# Reading mutations in a minibinder for a sigma-70 domain protein

The target is an RNA polymerase sigma-70 region 2 domain-containing protein from Caldisericota.

Target sequence: MNKDREKKILSEILNGDEVAFDEFYEEYFPKVYKYAYKRVKSREVVEDLTSETFIKVLKGLPHFEVREYGGLDVWIYKIERNVIRDWFRRNIGKETLPFEEEWENKFFPILNDPYVTMEVSEIRDFISNALDEIPAQYKEIINLRFFGRRSLKEIAMILGKTEDNVKVLQFRALNALRNRLKEKLDEK

Starting binder sequence: SWRRALRRMLDLYDEMVARSTGGASLDEVLEAREEFLRRTEEAVEEEKEAEEAEGEESEEDIEKQLEFARGLAHILGMAELSSEEVEEYRRRQ

Co-folded model of the target and the binder:
């Protein structure tokens, strides 16, 4: 969902527009469900986590501010991550977070915490703007690989491509991003 | 500032790519990557020290912005490796 539609749909949902809510739900339900399923293989539990996530999202919408943190997707992801973490604490007594959370803290700790990213909006916006300025298929590869944390094999399955093709696309996508970042740095 | 750190990181990345092309051996590719990561960390630390000496209040904010640049450098360094090079890198860790 693009950023212009995000702003409009949020206003419509807050004003009680049921059609806007259905559009929002259809956009995000598969993402939220799939994320939970990858971490908890029980369909019943996944459905509960998905529902809890949406309830918390809806309760938080009146207070959601577009502060250039990567938008609605990142905010929903943060809420879902907390819902899943709380479920593990209640139901399994886990002392440690899932491996993916440790990886996130190592590579992109700031991107996954909206409260932390308020202070780093300049570099985050700079990178995000560069991503919006490269070809859409390259942006998609970067999002799936690095923000979605998909393996090359998973991306190949999602896009209907070979792993070798995805490797080439990733190489091209990173080159495009690097070149665009260098151009933007030189403009100032 | 984070702009200077990012620019230096991108320049170091170009050097890593140049050393990794053509007939570079596996050892040469992995050494270029480790050097890229090492020099990027040095550049980040230098920018952190410069910002602390120049400013005073936003040390925590400076660190947060530079950590984002560190994360990007790590991703770029890993993403350039072939599957065989990734396996060798993991064996060396």
């Amino acid at each position: 969902m693009n950023k212009d539609r995000e702003k409009k749909i949020l206003s419509e949902i807050l004003n009680g527009d049921e059609v806007a809510f259905d559009e929002f739900y259809e956009e995000y339900f598969p993402k939220v469900y799939k994320y939970a399923y990858k971490r908890v293989k029980s369909r019943e539990v996944v459905e509960d986590l998905t529902s809890e996530t949406f309830i918390k999202v809806l309760k938080g919408l009146p207070h959601f501010e577009v502060r250039e943190y990567g938008g609605l997707d990142v905010w929903i992801y943060k809420i879902e991550r907390n819902v899943i973490r709380d479920w593990f604490r209640r139901n399994i007594g886990k002392e440690t977070l899932p491996f993916e959370e440790e990886w996130e803290n190592k590579f992109f700790p700031i991107l996954n915490d909206p409260y932390v990213t308020m202070e780093v909006s300049e570099i985050r916006d700079f990178i995000s703007n560069a991503l919006d300025e490269i070809p859409a298929q390259y942006k998609e590869i970067i999002n799936l690989r690095f923000f979605g944390r998909r393996s090359l094999k998973e991306i190949a399955m999602i896009l209907g491509k070979t792993e070798d093709n995805v490797k080439v696309l990733q190489f091209r996508a990173l080159n495009a991003l690097r070149n665009r970042l260098k151009e933007k740095l030189d403009e100032k | 500032s984070w702009r200077r750190a990012l620019r230096r990181m991108l320049d170091l990345y170009d050097e890593m790519v140049a050393r990794s092309t053509g007939g570079a051996s596996l050892d040469e590719v992995l050494e270029a990557r480790e050097e890229f990561l090492r020099r990027t960390e040095e550049a980040v630390e230098e920018e952190k020290e410069a910002e602390e000496a120049e400013g005073e209040e936003s040390e925590e904010d400076i660190e947060k912005q530079l950590e984002f640049a560190r994360g990007l450098a790590h991703i770029l360094g890993m993403a350039e490796l072939s599957s065989e090079e990734v396996e060798e890198y993991r064996r060396r860790q």

Every structure and binding outcome here is computed, not measured.

## D14F+K64Y

Does D14F+K64Y compromise recognition of the target?

Prediction: Yes, severely. In the binder's first helix, Asp14 forms salt bridges with target Arg178 and Lys182, which phenylalanine cannot make. Lys64, in the third helix, only grazes target Glu119. The variant cannot be placed reliably, so lost charge pairing is a plausible but unproven cause. The starting design remains the reference, the best design so far.

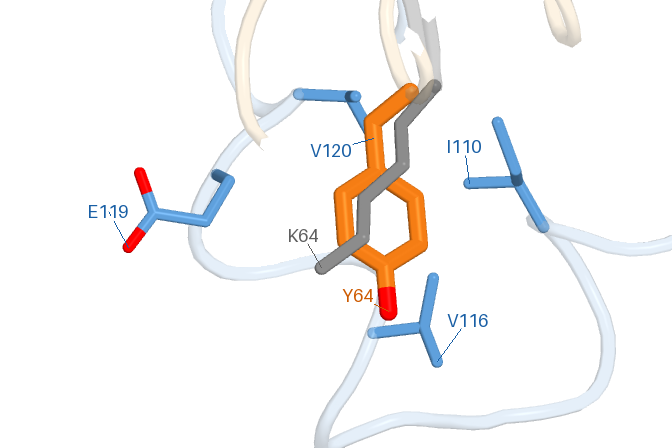
K64Y overlaid on the reference pose near target Ile110, Glu119 and Val120, with the old side chain gray, the new one orange and target residues blue. Each close-up shows one of several predicted models, with close polar atoms joined by dashes; the text follows the consensus of the predictions, so the two can differ.

## W2K+L10I

Can you tell whether W2K+L10I improves affinity?

Prediction: No, modelled affinity drops sharply. On the binder's first helix, Trp2 hydrogen-bonds to target Glu122 and lies against Ile123 and Phe126, while binder Leu10 meets target Leu181 and Lys182. Lysine gives up the aromatic surface, and isoleucine branches closer to the backbone. Either could be responsible, as no dependable complex emerges. The reference stands.

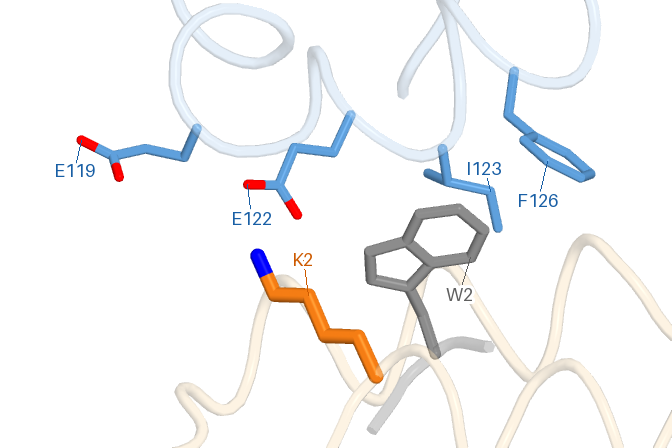
W2K overlaid on the reference pose beside target Glu122, Ile123 and Phe126.

## F68Y+E80F

Does binding rise after F68Y+E80F?

Prediction: Yes, computed binding rises. In the binder's third helix, Tyr68 keeps phenylalanine's contacts with target Leu111 and Ile123 but trades Ile110 and Ile127 for Arg124, a polar neighbour that may suit its hydroxyl. In the following loop, binder Phe80 only brushes target Phe171, where Glu80 rested firmly. Binder Lys64 also gains a salt bridge to target Glu119. Neither mutation can be credited alone, and both enter the reference.

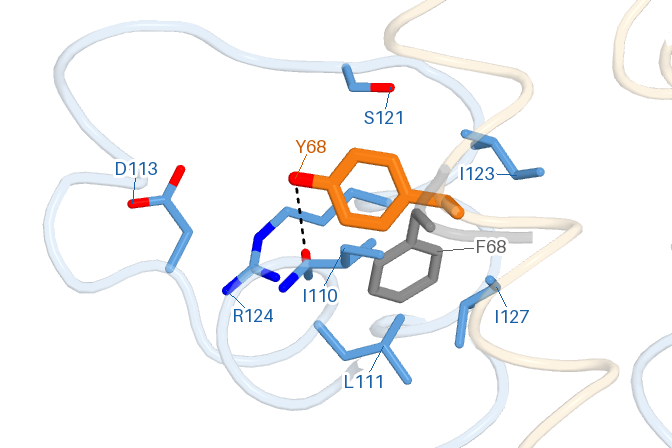
F68Y among target Ile110, Leu111, Ile123, Arg124 and Ile127.

## R3M+L10Y

Does R3M+L10Y improve binding to the target?

Prediction: No, it makes predicted binding far worse. Binder Arg3 lies along target Phe126 and Leu185, and binder Leu10 sits among target Arg178, Leu181 and Lys182. Tyrosine may be too bulky for that space, though the variant has no trustworthy placement and Met3 could contribute. Neither mutation is kept.

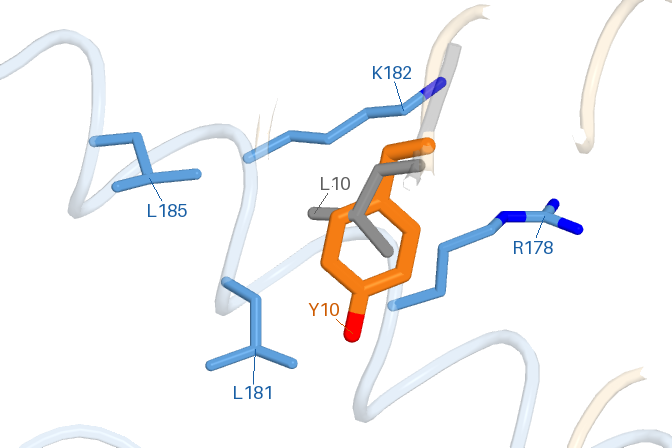
L10Y overlaid on the reference pose near target Arg178, Leu181, Lys182 and Leu185.

## R3W+D14W

Does the R3W+D14W variant hold onto the target as well as the reference?

Prediction: No, it is expected to hold on much less well. Two large rings replace charged residues on the binder's first helix, and Trp14 cannot reproduce the salt bridges to target Arg178 and Lys182. With the new contacts uncertain, this suggests that binder Asp14 matters without isolating it. The reference is unchanged.

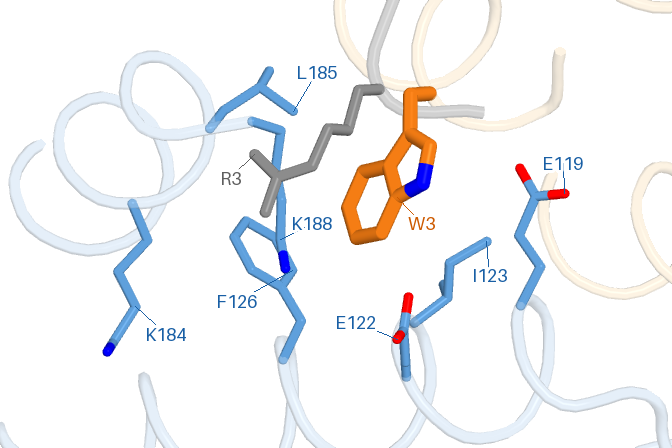
R3W with target Phe126, Lys184, Leu185 and Lys188.

## L10K

Suppose L10K is introduced into the binder. What happens to binding?

Prediction: It is expected to weaken greatly. Binder Leu10 offers a nonpolar surface to target Leu181, Arg178 and Lys182. Lysine probably brings an unwelcome positive charge next to the two basic residues, although no reliable arrangement is available to confirm this. Leucine stays.

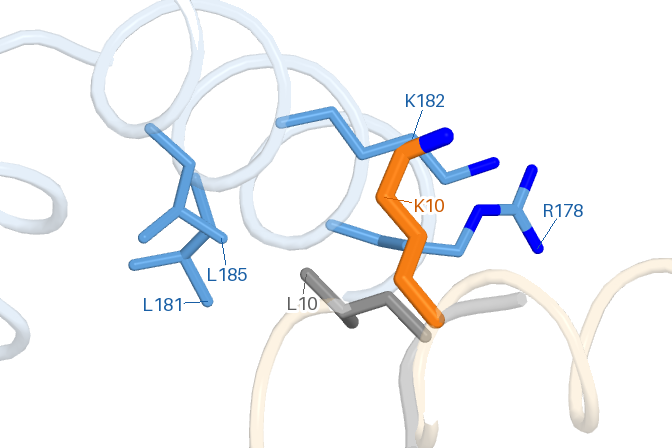
L10K overlaid on the reference pose among target Arg178, Leu181 and Lys182.

## L10M

Does L10M compromise recognition of the target?

Prediction: Yes, modelled recognition suffers. Binder Met10 still reaches target Arg178 and Leu181 but loses Lys182, and the binder moves. Methionine costs less than lysine, yet being nonpolar is apparently not enough: leucine's shape seems to matter too. The reference keeps Leu10.

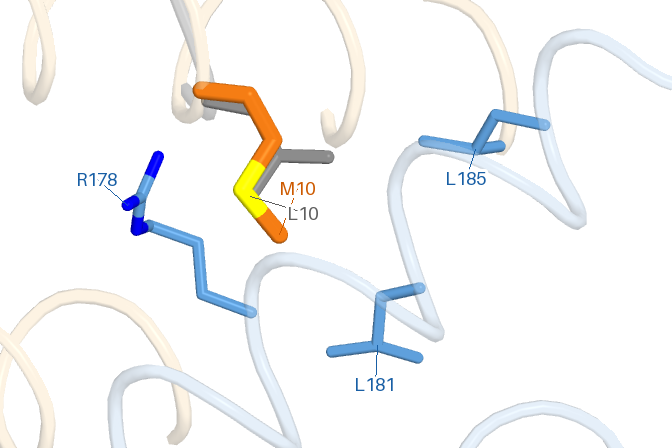
L10M near target Arg178, Leu181 and Leu185, with the old binder overlaid on the new pose.

## E67D+Y68L

Can you tell whether E67D+Y68L improves affinity?

Prediction: Yes, computed affinity improves. Binder Leu68 retains tyrosine's contacts with target Leu111, Ile123 and Arg124 and adds Phe107 and Ile110. Binder Asp67 skims target Trp103, Lys106, Phe107 and Ile110, whereas Glu67 skimmed only the last. As the binder resettles, its Lys64, Gln65 and Arg70 meet target Val120, Glu119 and Trp103, respectively.

Leucine may seat the helix better than a ring does on this largely nonpolar patch, but its effect cannot be separated from that of Asp67. Both carry forward.

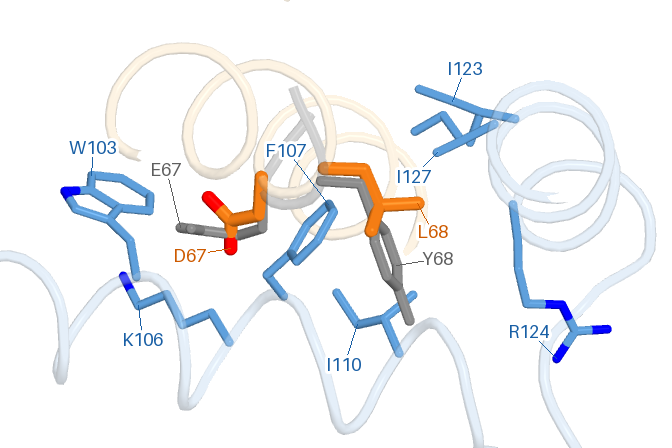
E67D+Y68L near target Lys106, Phe107, Ile110 and Ile123, with the old binder overlaid on the new pose.

## E85P+E88A

Does binding rise after E85P+E88A?

Prediction: No, predicted binding stays about flat. Neither glutamate, both in the binder's fourth helix, has a lasting target contact, and nor does Ala88. Binder Pro85 reaches target Phe171, but the binder shifts and its Arg70 and His74 lose interactions with target Trp103. Gain and loss may cancel. The reference stands.

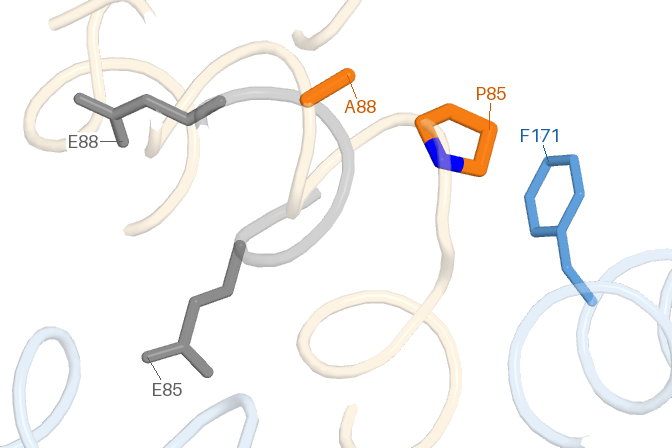
E85P+E88A with target Phe171, the old binder overlaid on the new pose.

## A69I

Does A69I improve binding to the target?

Prediction: Yes, modelled binding improves greatly. Ala69, in the binder's third helix, scarcely reaches target Ile123, while isoleucine rests against it, probably filling a nonpolar gap.

The binder also repositions. Its Val17 meets target Phe171, its Asp61 hydrogen-bonds to target Thr117, and its Ile75 reaches target Trp103. Binder Gln65 and Arg70 give up packing against target Glu119 and Trp103. The benefit may therefore extend beyond the mutated site. Ile69 joins the reference.

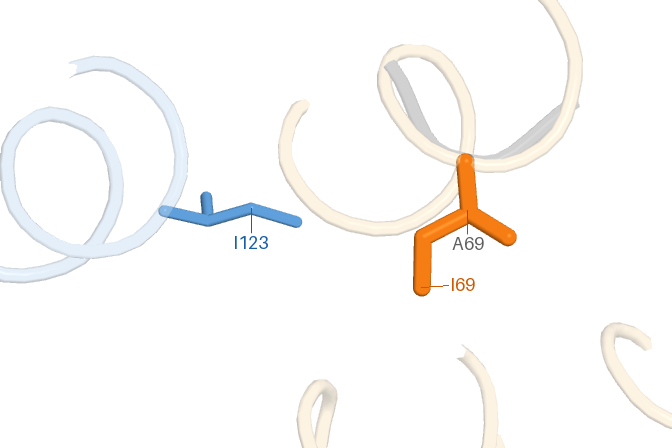
A69I beside target Ile123.

## A79L

Does the A79L variant hold onto the target as well as the reference?

Prediction: No, it is expected to hold on less well. In the binder's loop, Ala79 lightly touches target Lys167, Gln170, Phe171 and Leu174. Leucine presses against target Phe146 and Leu174, and its backbone hydrogen-bonds to Gln170. However, binder Leu81 loses its own backbone bond to that glutamine, and binder Val17 leaves target Phe171. The added bulk may disturb more than it supplies, and alanine stays.

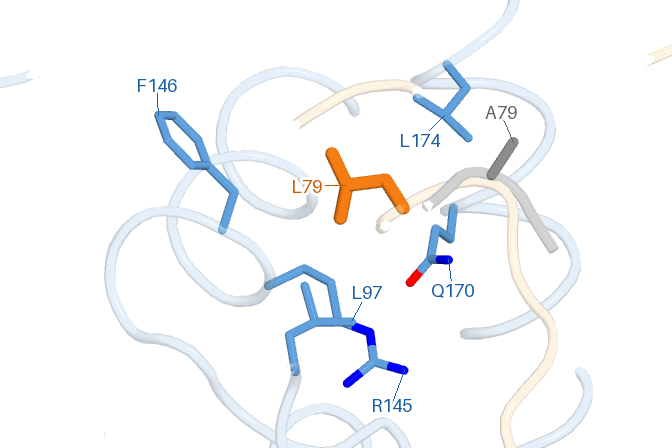
A79L near target Phe146, Gln170 and Leu174, with the old binder overlaid on the new pose.

## I75M+M78N

Suppose I75M+M78N is introduced. What happens to binding?

Prediction: Little change is expected. Late in the binder's third helix, Met75 keeps isoleucine's contacts with target Phe107 and Phe146, exchanging Trp103 for Leu174. Binder Asn78 also loses target Trp103 but preserves the Phe146 contact and the backbone hydrogen bond to Gln170. A new backbone bond from binder Ala79 to that glutamine may help compensate. The pair is not adopted.

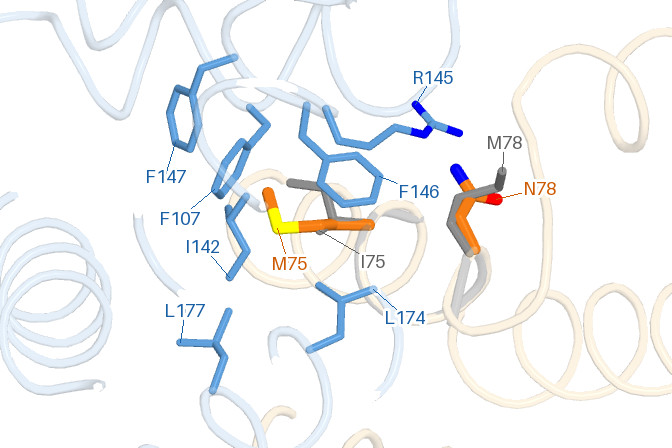
I75M+M78N among target Phe107, Phe146 and Leu174.

## L68I+I75L

Does L68I+I75L compromise recognition of the target?

Prediction: Yes, computed recognition declines. Binder Ile68 keeps target Phe107, Ile110 and Ile123 but loses Arg124, while binder Leu75 keeps target Phe107 and Phe146 but loses Trp103. The binder moves, parting its Val17 from target Phe171 and its Leu72 from target Ile127, despite gains elsewhere. Both swaps preserve size, so branching probably matters at one or both sites. The reference is retained.

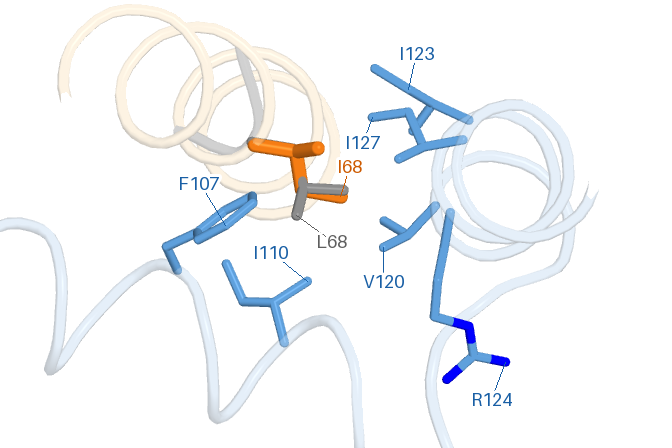
L68I near target Phe107, Ile110, Ile123 and Arg124, with the old binder overlaid on the new pose.

## S83D

Can you tell whether S83D improves affinity?

Prediction: No, modelled affinity is roughly steady. Ser83, in the binder's fourth helix, hydrogen-bonds to target Arg145, and aspartate makes a salt bridge instead. The cost of drawing water away from the charges may offset their attraction. Serine stays.

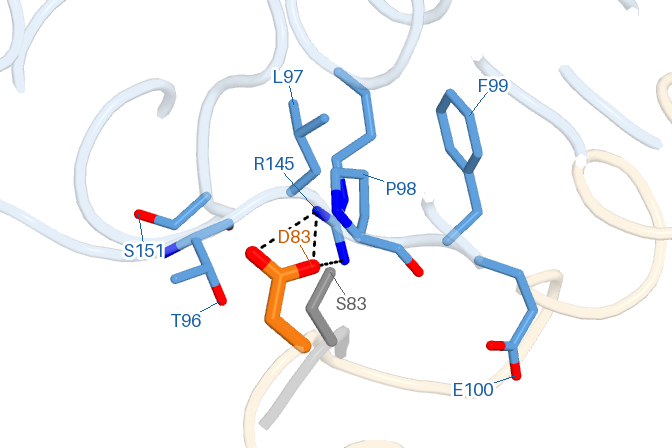
S83D near target Phe99, Arg145 and Ser151.

## R70K+L72F

Does binding rise after R70K+L72F?

Prediction: No, predicted binding falls steeply. In the binder's third helix, Arg70 lies against the similarly charged target Lys106, whereas Lys70 just grazes target Trp103. Binder Leu72 contacts target Ile127, but Phe72 meets target Leu177 and Leu181 instead. The binder shifts, forming new salt bridges but losing the contacts of its Val17 with target Phe171 and its Leu68 with target Arg124, plus its Met78 backbone bond to target Gln170. The ring may push the helix out of place, though Lys70 could share the blame. Neither is kept.

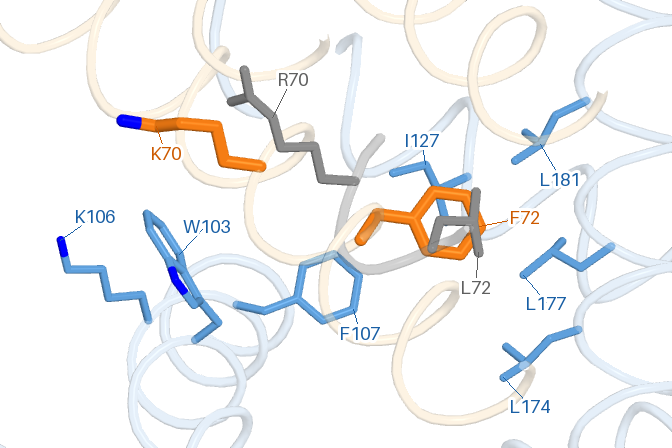
R70K+L72F near target Trp103, Lys106, Ile127, Leu177 and Leu181, with the old binder overlaid on the new pose.

## What the target wants from a binder

The best design overall carries E67D+F68L+A69I+E80F. It has a confidently modelled interface and is predicted to bind far better than the start.

Final sequence: SWRRALRRMLDLYDEMVARSTGGASLDEVLEAREEFLRRTEEAVEEEKEAEEAEGEESEEDIEKQLDLIRGLAHILGMAFLSSEEVEEYRRRQ

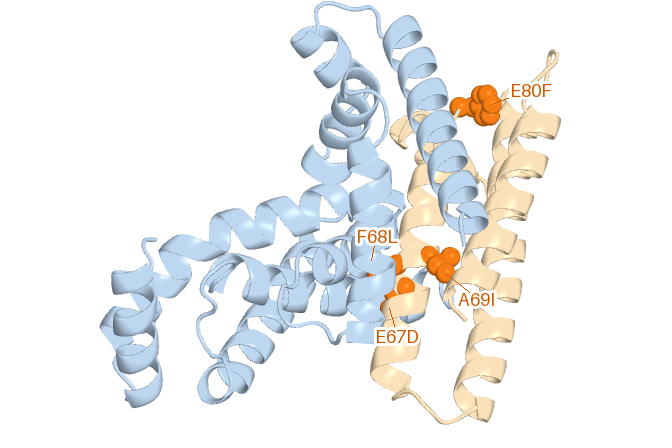
The final complex, with the target pale blue, the binder pale orange and side chains that differ from the start as orange spheres.

The predictions favor a binder whose third helix presents medium-sized aliphatic side chains. Ile69 against target Ile123 is the clearest single gain. Binder Leu68 covers target Phe107, Ile110, Ile123 and Arg124, binder Leu72 meets target Ile127, and binder Ile75 meets target Trp103, Phe107 and Phe146.

On the first helix, they favor Leu10 over methionine or lysine beside target Leu181. Paired mutations also suggest keeping the binder's aromatic Trp2 near target Phe126 and its acidic Asp14 near target Arg178. Farther along the binder, a small Ala79 appears to preserve backbone bonding to target Gln170, while position 83 accepts serine or aspartate opposite target Arg145.

The predictions discourage positive charge at binder position 10 and leucine's bulk at 79. Less certainly, because those mutations come in pairs, they also discourage rings at 10, 14 or 72, replacing Arg3, and swapping the branching at 68 and 75.